A minibinder against a RimI-like acetylase

A leucine on the face of a helix, with serines, a glutamine, a lysine and alanines around it, marked the middle of the site studied here. Alongside the helix ran a strand whose backbone was available for pairing. Both belonged to the target, a ribosomal protein S18 acetylase RimI-like enzyme from Gammaproteobacteria, and the binder set against it was a miniprotein of 69 residues. All structures and outcomes described here were computed, and none was measured in an experiment.

Target sequence: MPENITIRLLTTEDIPAVQTIAEVAWRAHYPGIISLEQIDYMLNWMYSTEQLGSDIQRGVKFIGLFSQGELSGFAAWELLDASIAYLHKLYLRPEAMGAGLGSQLISSVSLQAKAAGASMLKLAVNKENVKAIKAYERNGFVRLESVCNDIGNGFVMDDYVYSIALS

Starting binder: DDIEARLKLKKLQKKRGIDIYKAEFLEEKDGVYRFKVKLKYDGKYYEAILEDEDGNVPVLEVRQLKKKQ

Structure prediction before any mutation:
Amino acid sequence: MPENITIRLLTTEDIPAVQTIAEVAWRAHYPGIISLEQIDYMLNWMYSTEQLGSDIQRGVKFIGLFSQGELSGFAAWELLDASIAYLHKLYLRPEAMGAGLGSQLISSVSLQAKAAGASMLKLAVNKENVKAIKAYERNGFVRLESVCNDIGNGFVMDDYVYSIALS
Amino acid sequence: DDIEARLKLKKLQKKRGIDIYKAEFLEEKDGVYRFKVKLKYDGKYYEAILEDEDGNVPVLEVRQLKKKQ
């Protein structure tokens, strides 16, 4: 079956589609990792129109994976400095999972970060998010450290930091 | 200009270790150069639309290829 997969840079016009995917992906994936209350808090905070618009304006690169013209997933990344890129977000709609599309998004971020001059790509992942951890390890990421961030309202992000050297 | 565009592609390829093996200049506007390229990175092949503005190289669009084309 032919696949028409294209990854492109997103703009503020794509924010509603990003919000829709984030909503569906988070509610399918994060119950059992963080509380429903934390899910609500983080979606409202990190995926508000104002926050996403601000992220894009300050230089965070949002890229969307389109399957047959429809947005099926997205990633958000940025350069932290001249040599280190950071992957902030990586999500697929649930029905798009299991077909290697997450790896295609990761590979595209790696290519784009390398083109921008980075030699390393870093990310943080919740310590309890076993499926994502396994996926990053299969894609060649290695664990660097643990970090726990207070994100307000009594919630924390208790994460591992992973990295990969960009070829 | 075609000559300046080719120099920008060579600079990208050398400095960032991305093997651009086919390139088509699309347009230049206000010092921003746009290319359609085929490249190899990390053992994979891609078709991409790149811009180059003074060393800032956003990838506007990319498609992974099943084999070198």

In the starting model, the target's Leu111 was surrounded by the binder's Ile18, Leu39, Tyr41 and Tyr46. Further along the target helix, the binder's Val59 met Gln112 and its Arg16 lay over Ala115, Ala116 and Gly117. The binder's fourth strand paired with the target strand, Leu60 and Val62 forming backbone hydrogen bonds with Leu9 and Ile7, respectively. Each trial made several binder mutations in the best design so far, called the parent.

In the first trial, R16D+L39N+L60W+E61D made the binder a far weaker partner by prediction. The variant could not be placed reliably on the target, so only the old contacts offered clues. The binder's Arg16 had donated a hydrogen bond to the backbone of the target's Ala115, which a short, acidic side chain could not replace. Asparagine at 39 also put a polar group where leucine had covered the target's Leu111. Either was a plausible cost, as were the two strand mutations.

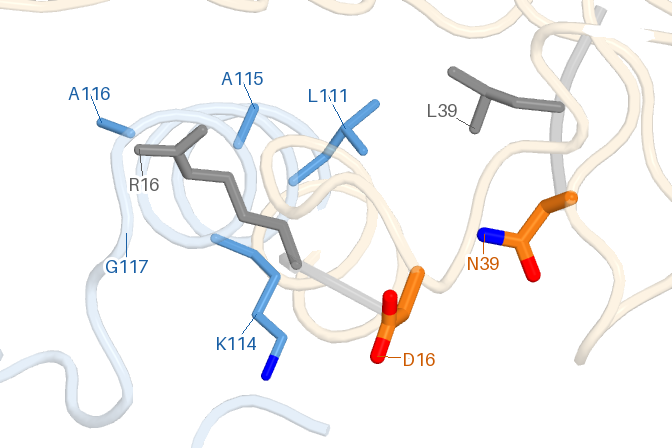
R16D and L39N, overlaid on the parent's pose near target Leu111, Lys114 and Ala115, with old side chains gray, new ones orange and target residues blue. In every panel, a dashed line is a polar contact in that particular model; the text counts only contacts that most of the models share.

The predicted outcome of K44S+L60I was a large loss of binding, again without a dependable model of the complex. The binder's Lys44 had only grazed the target's Ser107, and Leu60 had bonded to the target's Leu9 through its backbone, which isoleucine shares. Branching close to the backbone might have disturbed the strand, but the contacts did not explain so large an effect.

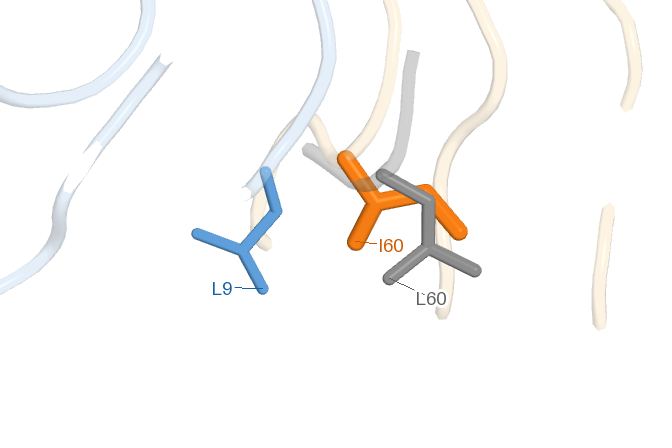
L60I beside target Leu9.

Once I18E+Y46F+V62I+R63H was introduced, the predicted interaction was severely undermined and the binder's position became uncertain. Its Ile18 had rested against the target's Leu111, Lys114 and Ala115. Glutamate brought a charge to this largely nonpolar patch, which made it a reasonable suspect. However, the binder's Tyr46 on Leu111, Val62 on Ile7 and Arg63 at the fringe of the target strand had changed too.

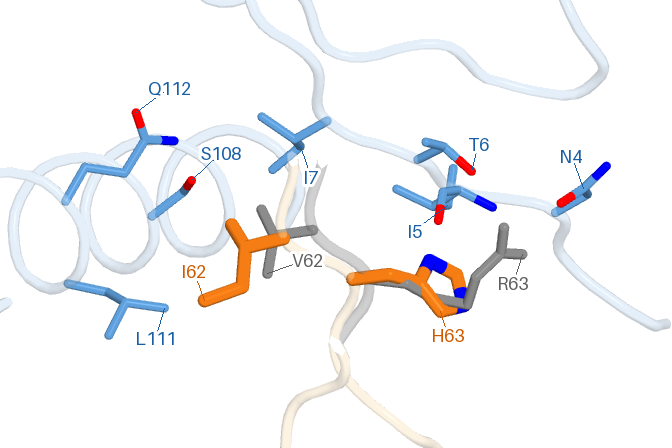
V62I and R63H, overlaid on the parent's pose near target Ile5, Thr6, Ile7 and Ser108.

With Y41L+V62I, the binder was expected to bind far worse, and no convincing complex emerged. The binder's Tyr41 had spread across the target's Ser110, Leu111 and Lys114 and reached the backbone of the terminal Ser167 with a hydrogen bond. Leucine kept the hydrophobic character but lacked the broad ring. Isoleucine at 62 added bulk beside the target's Ile7, so lost coverage and crowding were both possible.

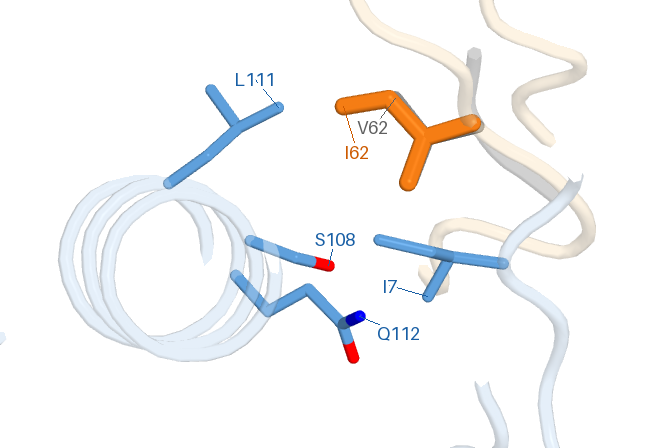
V62I among target Ile7, Ser108, Leu111 and Gln112.

The result of Y41F+D42N+V62Y+Q64N was a steep fall in predicted binding, with no trustworthy placement. Phenylalanine kept the ring at binder position 41 while removing its hydroxyl. The binder's Asp42 and Gln64 had only brushed the target's Ser167 and Gln104. The greatest change in size was at 62, where a tyrosine may not have fitted the space that valine occupied against the target's Ile7.

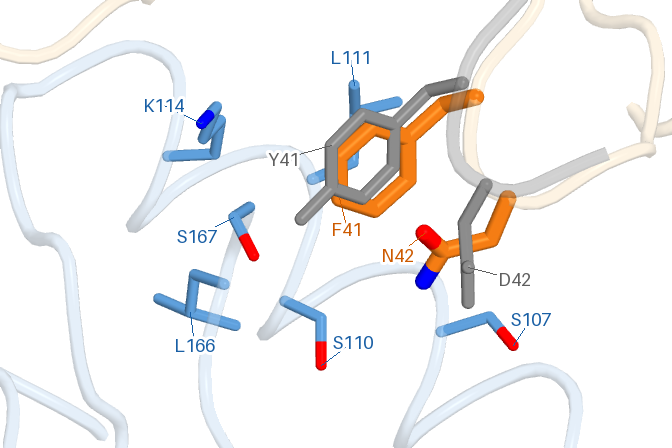
Y41F and D42N near target Ser110, Leu111, Lys114 and Ser167.

After Y41F+K44S+V57A+R63H, the modelled interaction was much weaker and its geometry unresolved. Apart from Tyr41, the replaced binder residues had been marginal: Lys44 near the target's Ser107, Val57 near Ala115, and Arg63 near Ile5 and Thr6. Those light contacts gave no clear account of the loss. Strand residues also support the binder's own fold, which may have suffered.

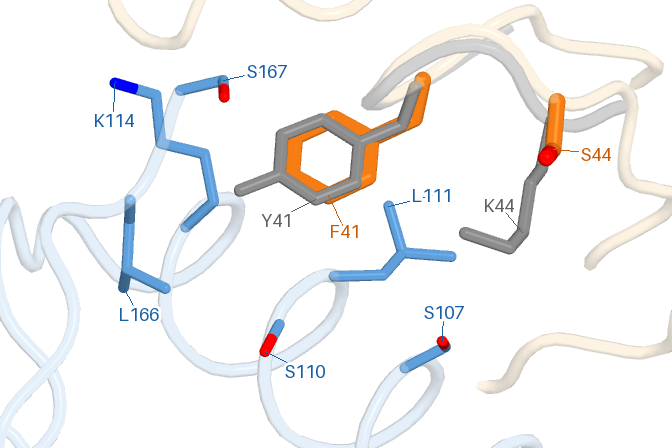
Y41F and K44S, overlaid on the parent's pose near target Ser107, Leu111, Lys114 and Ser167.

The mutations R16E+V59H+V62Y+R63N left the binder far poorer in predicted affinity, with no settled position. Arg16 had lain at the carboxyl end of the target helix, where exposed carbonyl groups generally suit a positive charge and disfavor glutamate. Rings also replaced the binder's compact valines against the target's Gln112 and Ile7. Charge and crowding could each have contributed.

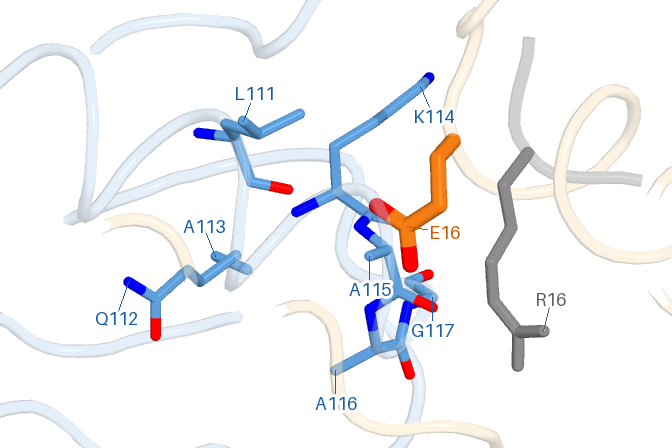
R16E, overlaid on the parent's pose near target Ala115, Ala116 and Gly117.

The computed outcome of Y41K+V57E+V59H+R63N was a large loss of binding, and the complex could not be modelled with confidence. Lysine removed the binder's ring from the target's Leu111 and brought a positive charge near Lys114. Glutamate at 57 and histidine at 59 replaced valines facing the target's Ala115 and Gln112. Together, these probably made the surface too polar for the helix.

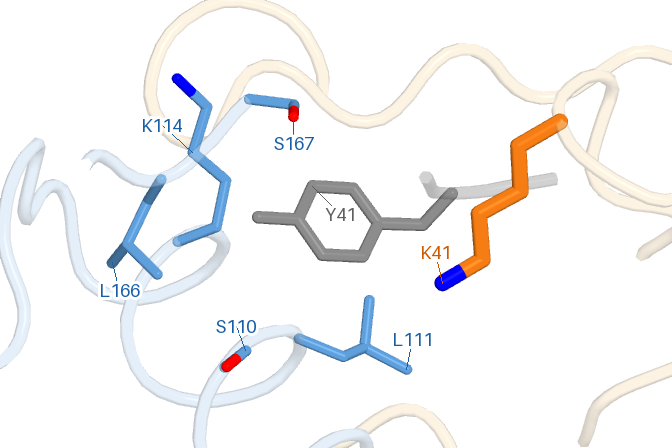
Y41K, overlaid on the parent's pose near target Ser110, Leu111, Lys114 and Ser167.

Once V59G+E61D+R63L+Q64N was made, the predicted interaction largely fell apart, leaving no reliable arrangement to inspect. All four mutations lay in the binder's pairing strand. Glycine removed the side chain that had met the target's Gln112, and aspartate shortened the one lying across Thr6 and Arg8. Both residues also favor strands less than those they replaced, so the pairing may have loosened.

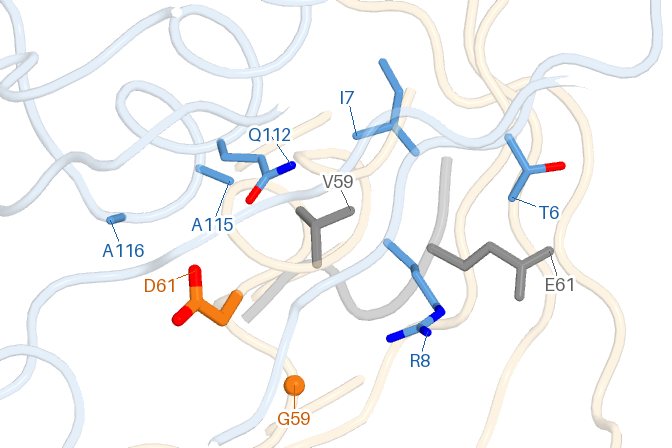
E61D and V59G, overlaid on the parent's pose near target Thr6, Arg8 and Gln112.

The combination L12I+Y41F+P58L+V62Q was predicted to make the binder bind better, and it became the new parent. The binder's Gln62 kept the backbone hydrogen bond and side-chain contact with the target's Ile7, and also reached Ser108 with a new hydrogen bond. Leu58 settled against the target's Leu9 and Lys61, where proline had made no lasting contact. Phe41 still covered the target's Ser110, Leu111 and Lys114, but no longer engaged Ser167.

There were other small losses: Ile12 gave up leucine's faint contact with the target's Ala115, and the binder's Ile18 drew away from Leu111. The additions at 58 and 62 were the likeliest sources of the gain, although no mutation was tested alone. In this parent, the binder's Asp42 hydrogen-bonded to the target's Ser167, and Val57 rested on Ala115.

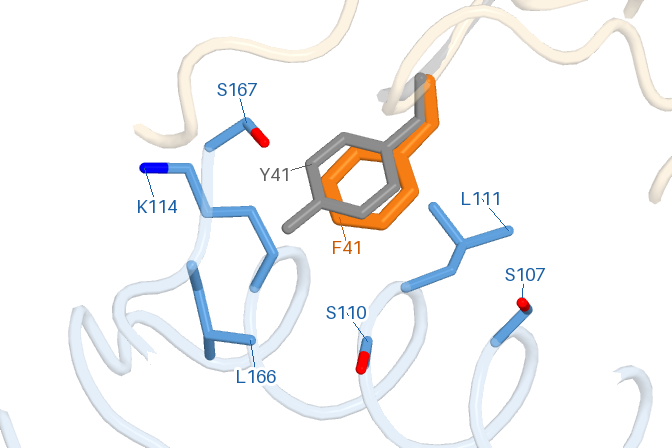
Y41F near target Ser110, Leu111, Lys114 and Ser167.

The predicted outcome of D42E+V59A was a loss of binding, and the parent was kept. The binder's Glu42 retained the hydrogen bond to the target's Ser167 and added one to its backbone. Ala59 still touched the target's Gln112, which now formed hydrogen bonds with the binder's backbone at 59 and with Gln62. The contacts therefore did not explain the decline. Perhaps exposed hydrogen bonds, which compete with water, could not repay the loss of valine's bulk.

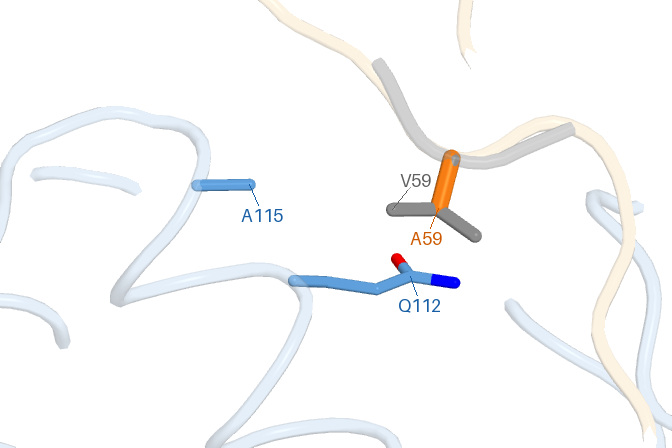
V59A beside target Gln112 and Ala115.

With F41Y+V57F in place, the modelled interaction stayed about as strong as in the parent, which was retained. The binder's Tyr41 recovered its hydrogen bond to the backbone of the target's Ser167 and covered the same helix residues as phenylalanine. Phe57 lay on the target's Ala115, as valine had. Unless the mutations offset each other, the hydroxyl at 41 and the extra bulk at 57 mattered little.

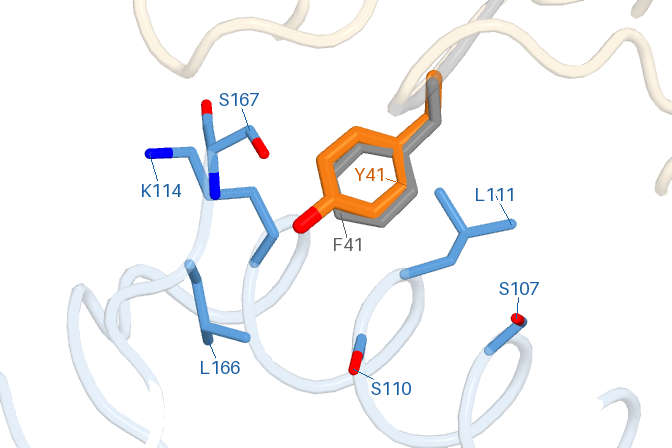
F41Y near target Ser110, Leu111, Lys114 and Ser167.

The pair Y46F+E61D made the binder far worse in predicted binding. Its Phe46 remained against the target's Leu111, but Asp61 only skimmed Ile7 and Arg8, whereas glutamate had lain firmly along Thr6 and Arg8. The hydrogen bond from the binder's Asp42 to Ser167 also disappeared. The shorter reach at 61 was the more visible explanation, though a role for the hydroxyl of Tyr46 could not be excluded.

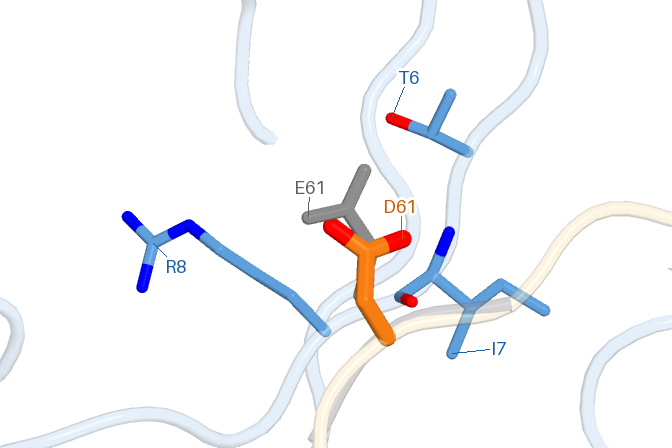
E61D beside target Thr6, Ile7 and Arg8.

The outcome of F41M+Q62K+R63H+K66E was a large predicted loss, with no credible placement on the target. Methionine replaced the binder's flat ring over the target's Leu111 with a flexible chain. Lysine at 62 put a charge beside the target's Ile7, in place of the neutral amide bonded to Ser108. These seemed likelier causes than the mutations at 63 and 66, which had had little or no contact.

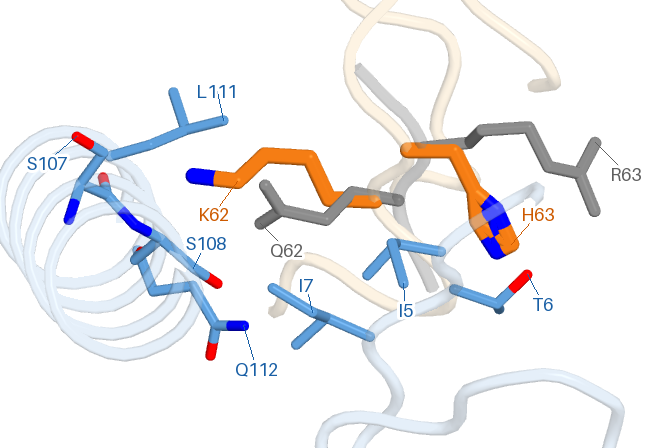
Q62K and R63H, overlaid on the parent's pose near target Ile5, Ile7 and Ser108.

Once I18E+F41Y+V59L+Q62L was made, the computed interaction was greatly weakened and no position could be assigned with confidence. Tyrosine at 41 had already been tolerated, which pointed to the other mutations. Glutamate again replaced the binder's Ile18 against the target's Lys114 and Ala115. Leucine enlarged position 59 beside the target's Gln112, and at 62 it could not supply a side-chain hydrogen bond to Ser108.

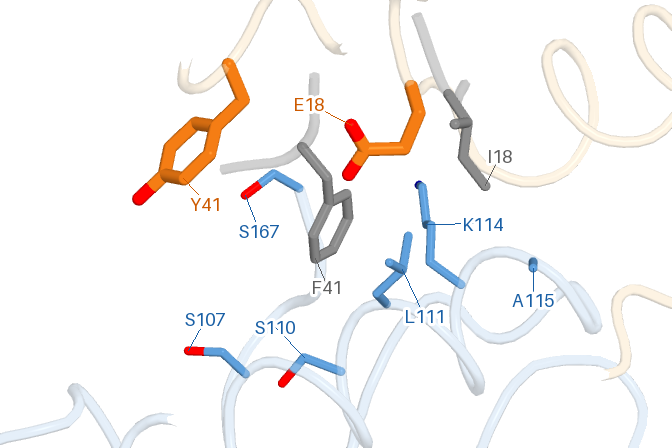
F41Y and I18E, overlaid on the parent's pose near target Leu111, Lys114, Ala115 and Ser167.

By prediction, R63K+Q64Y made the binder bind much as before, and the parent stood. The binder's Lys63 and Tyr64 only grazed the target's Ile5 and Gln104, like their predecessors. Elsewhere, Ile18 regained the target's Leu111 while Asp42 lost its bond to Ser167. This end of the binder strand appeared to contribute little directly.

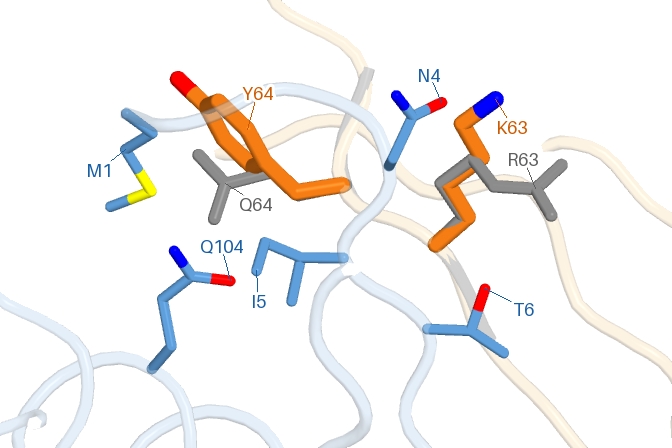
R63K and Q64Y near target Ile5, Thr6 and Gln104.

The outcome of I18G+L58F was a sharp drop in predicted binding. The binder's Phe58 kept leucine's contacts with the target's Leu9 and Lys61, but Gly18 had no side chain to cover Lys114 and Ala115. The binder's Arg16 also slipped off Gly117, and Asp42 lost its bond to Ser167. A bared patch of helix and a more flexible loop were the probable causes, though the ring at 58 may have shared the blame.

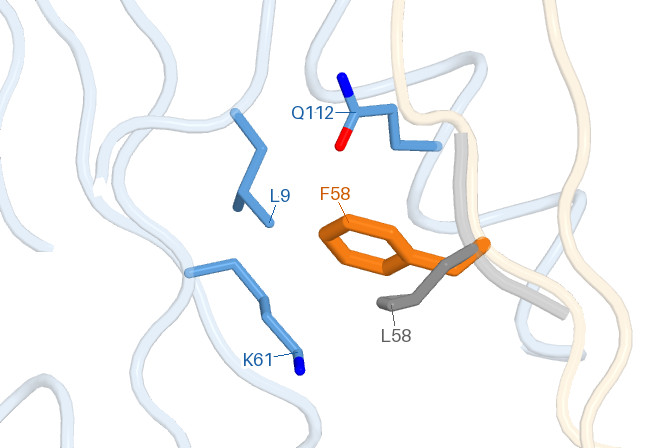
L58F near target Leu9, Lys61 and Gln112.

After A23G+F25L, the predicted interaction was strengthened, and the variant replaced the parent. Both positions lay in the binder's first strand and made no sustained contact with the target before or after. The binder's Ile18 returned to the target's Leu111, suggesting an indirect adjustment of the fold. That contact had also returned with R63K+Q64Y without a gain, so it was an incomplete explanation.

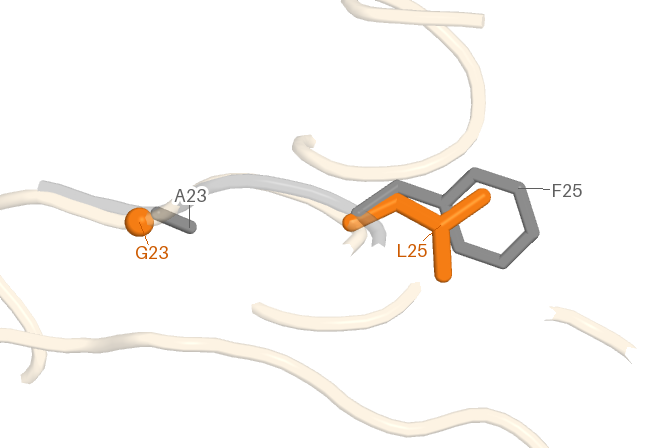
A23G and F25L, with no target residue near enough to be drawn.

This design was the best overall, carrying L12I+A23G+F25L+Y41F+P58L+V62Q. It was predicted to bind far better than the starting binder, and its interface was modelled with confidence.

Final binder: DDIEARLKLKKIQKKRGIDIYKGELLEEKDGVYRFKVKLKFDGKYYEAILEDEDGNVLVLEQRQLKKKQ

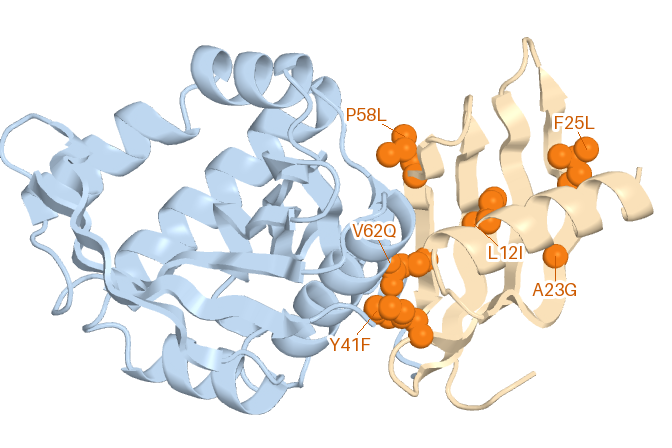
The final complex, with the target pale blue, the binder pale orange and the side chains that differ from the start as orange spheres.

The predictions favored a binder that covered the target helix with nonpolar side chains while pairing with the adjacent strand. Around the target's Leu111, this meant isoleucine at binder position 18, leucine at 39, tyrosine at 46 and an aromatic ring at 41, with or without a hydroxyl. Arg16 at the helix end and Val59 against Gln112 completed the cover. Along the target strand, the favored binder had backbone hydrogen bonds from 60 and 62, a full-length glutamate at 61 beside Thr6 and Arg8, leucine at 58 against Lys61, and glutamine at 62 reaching Ser108.

The predictions disfavored variants with an acid at binder position 16 or 18, glycine at 18, no ring at 41, a replacement for Val59, aspartate at 61, or isoleucine, tyrosine, lysine or leucine at 62. Additional hydrogen bonds to the target's Ser167 brought no evident benefit. Because mutations always came in groups, these preferences remained inferences about each position.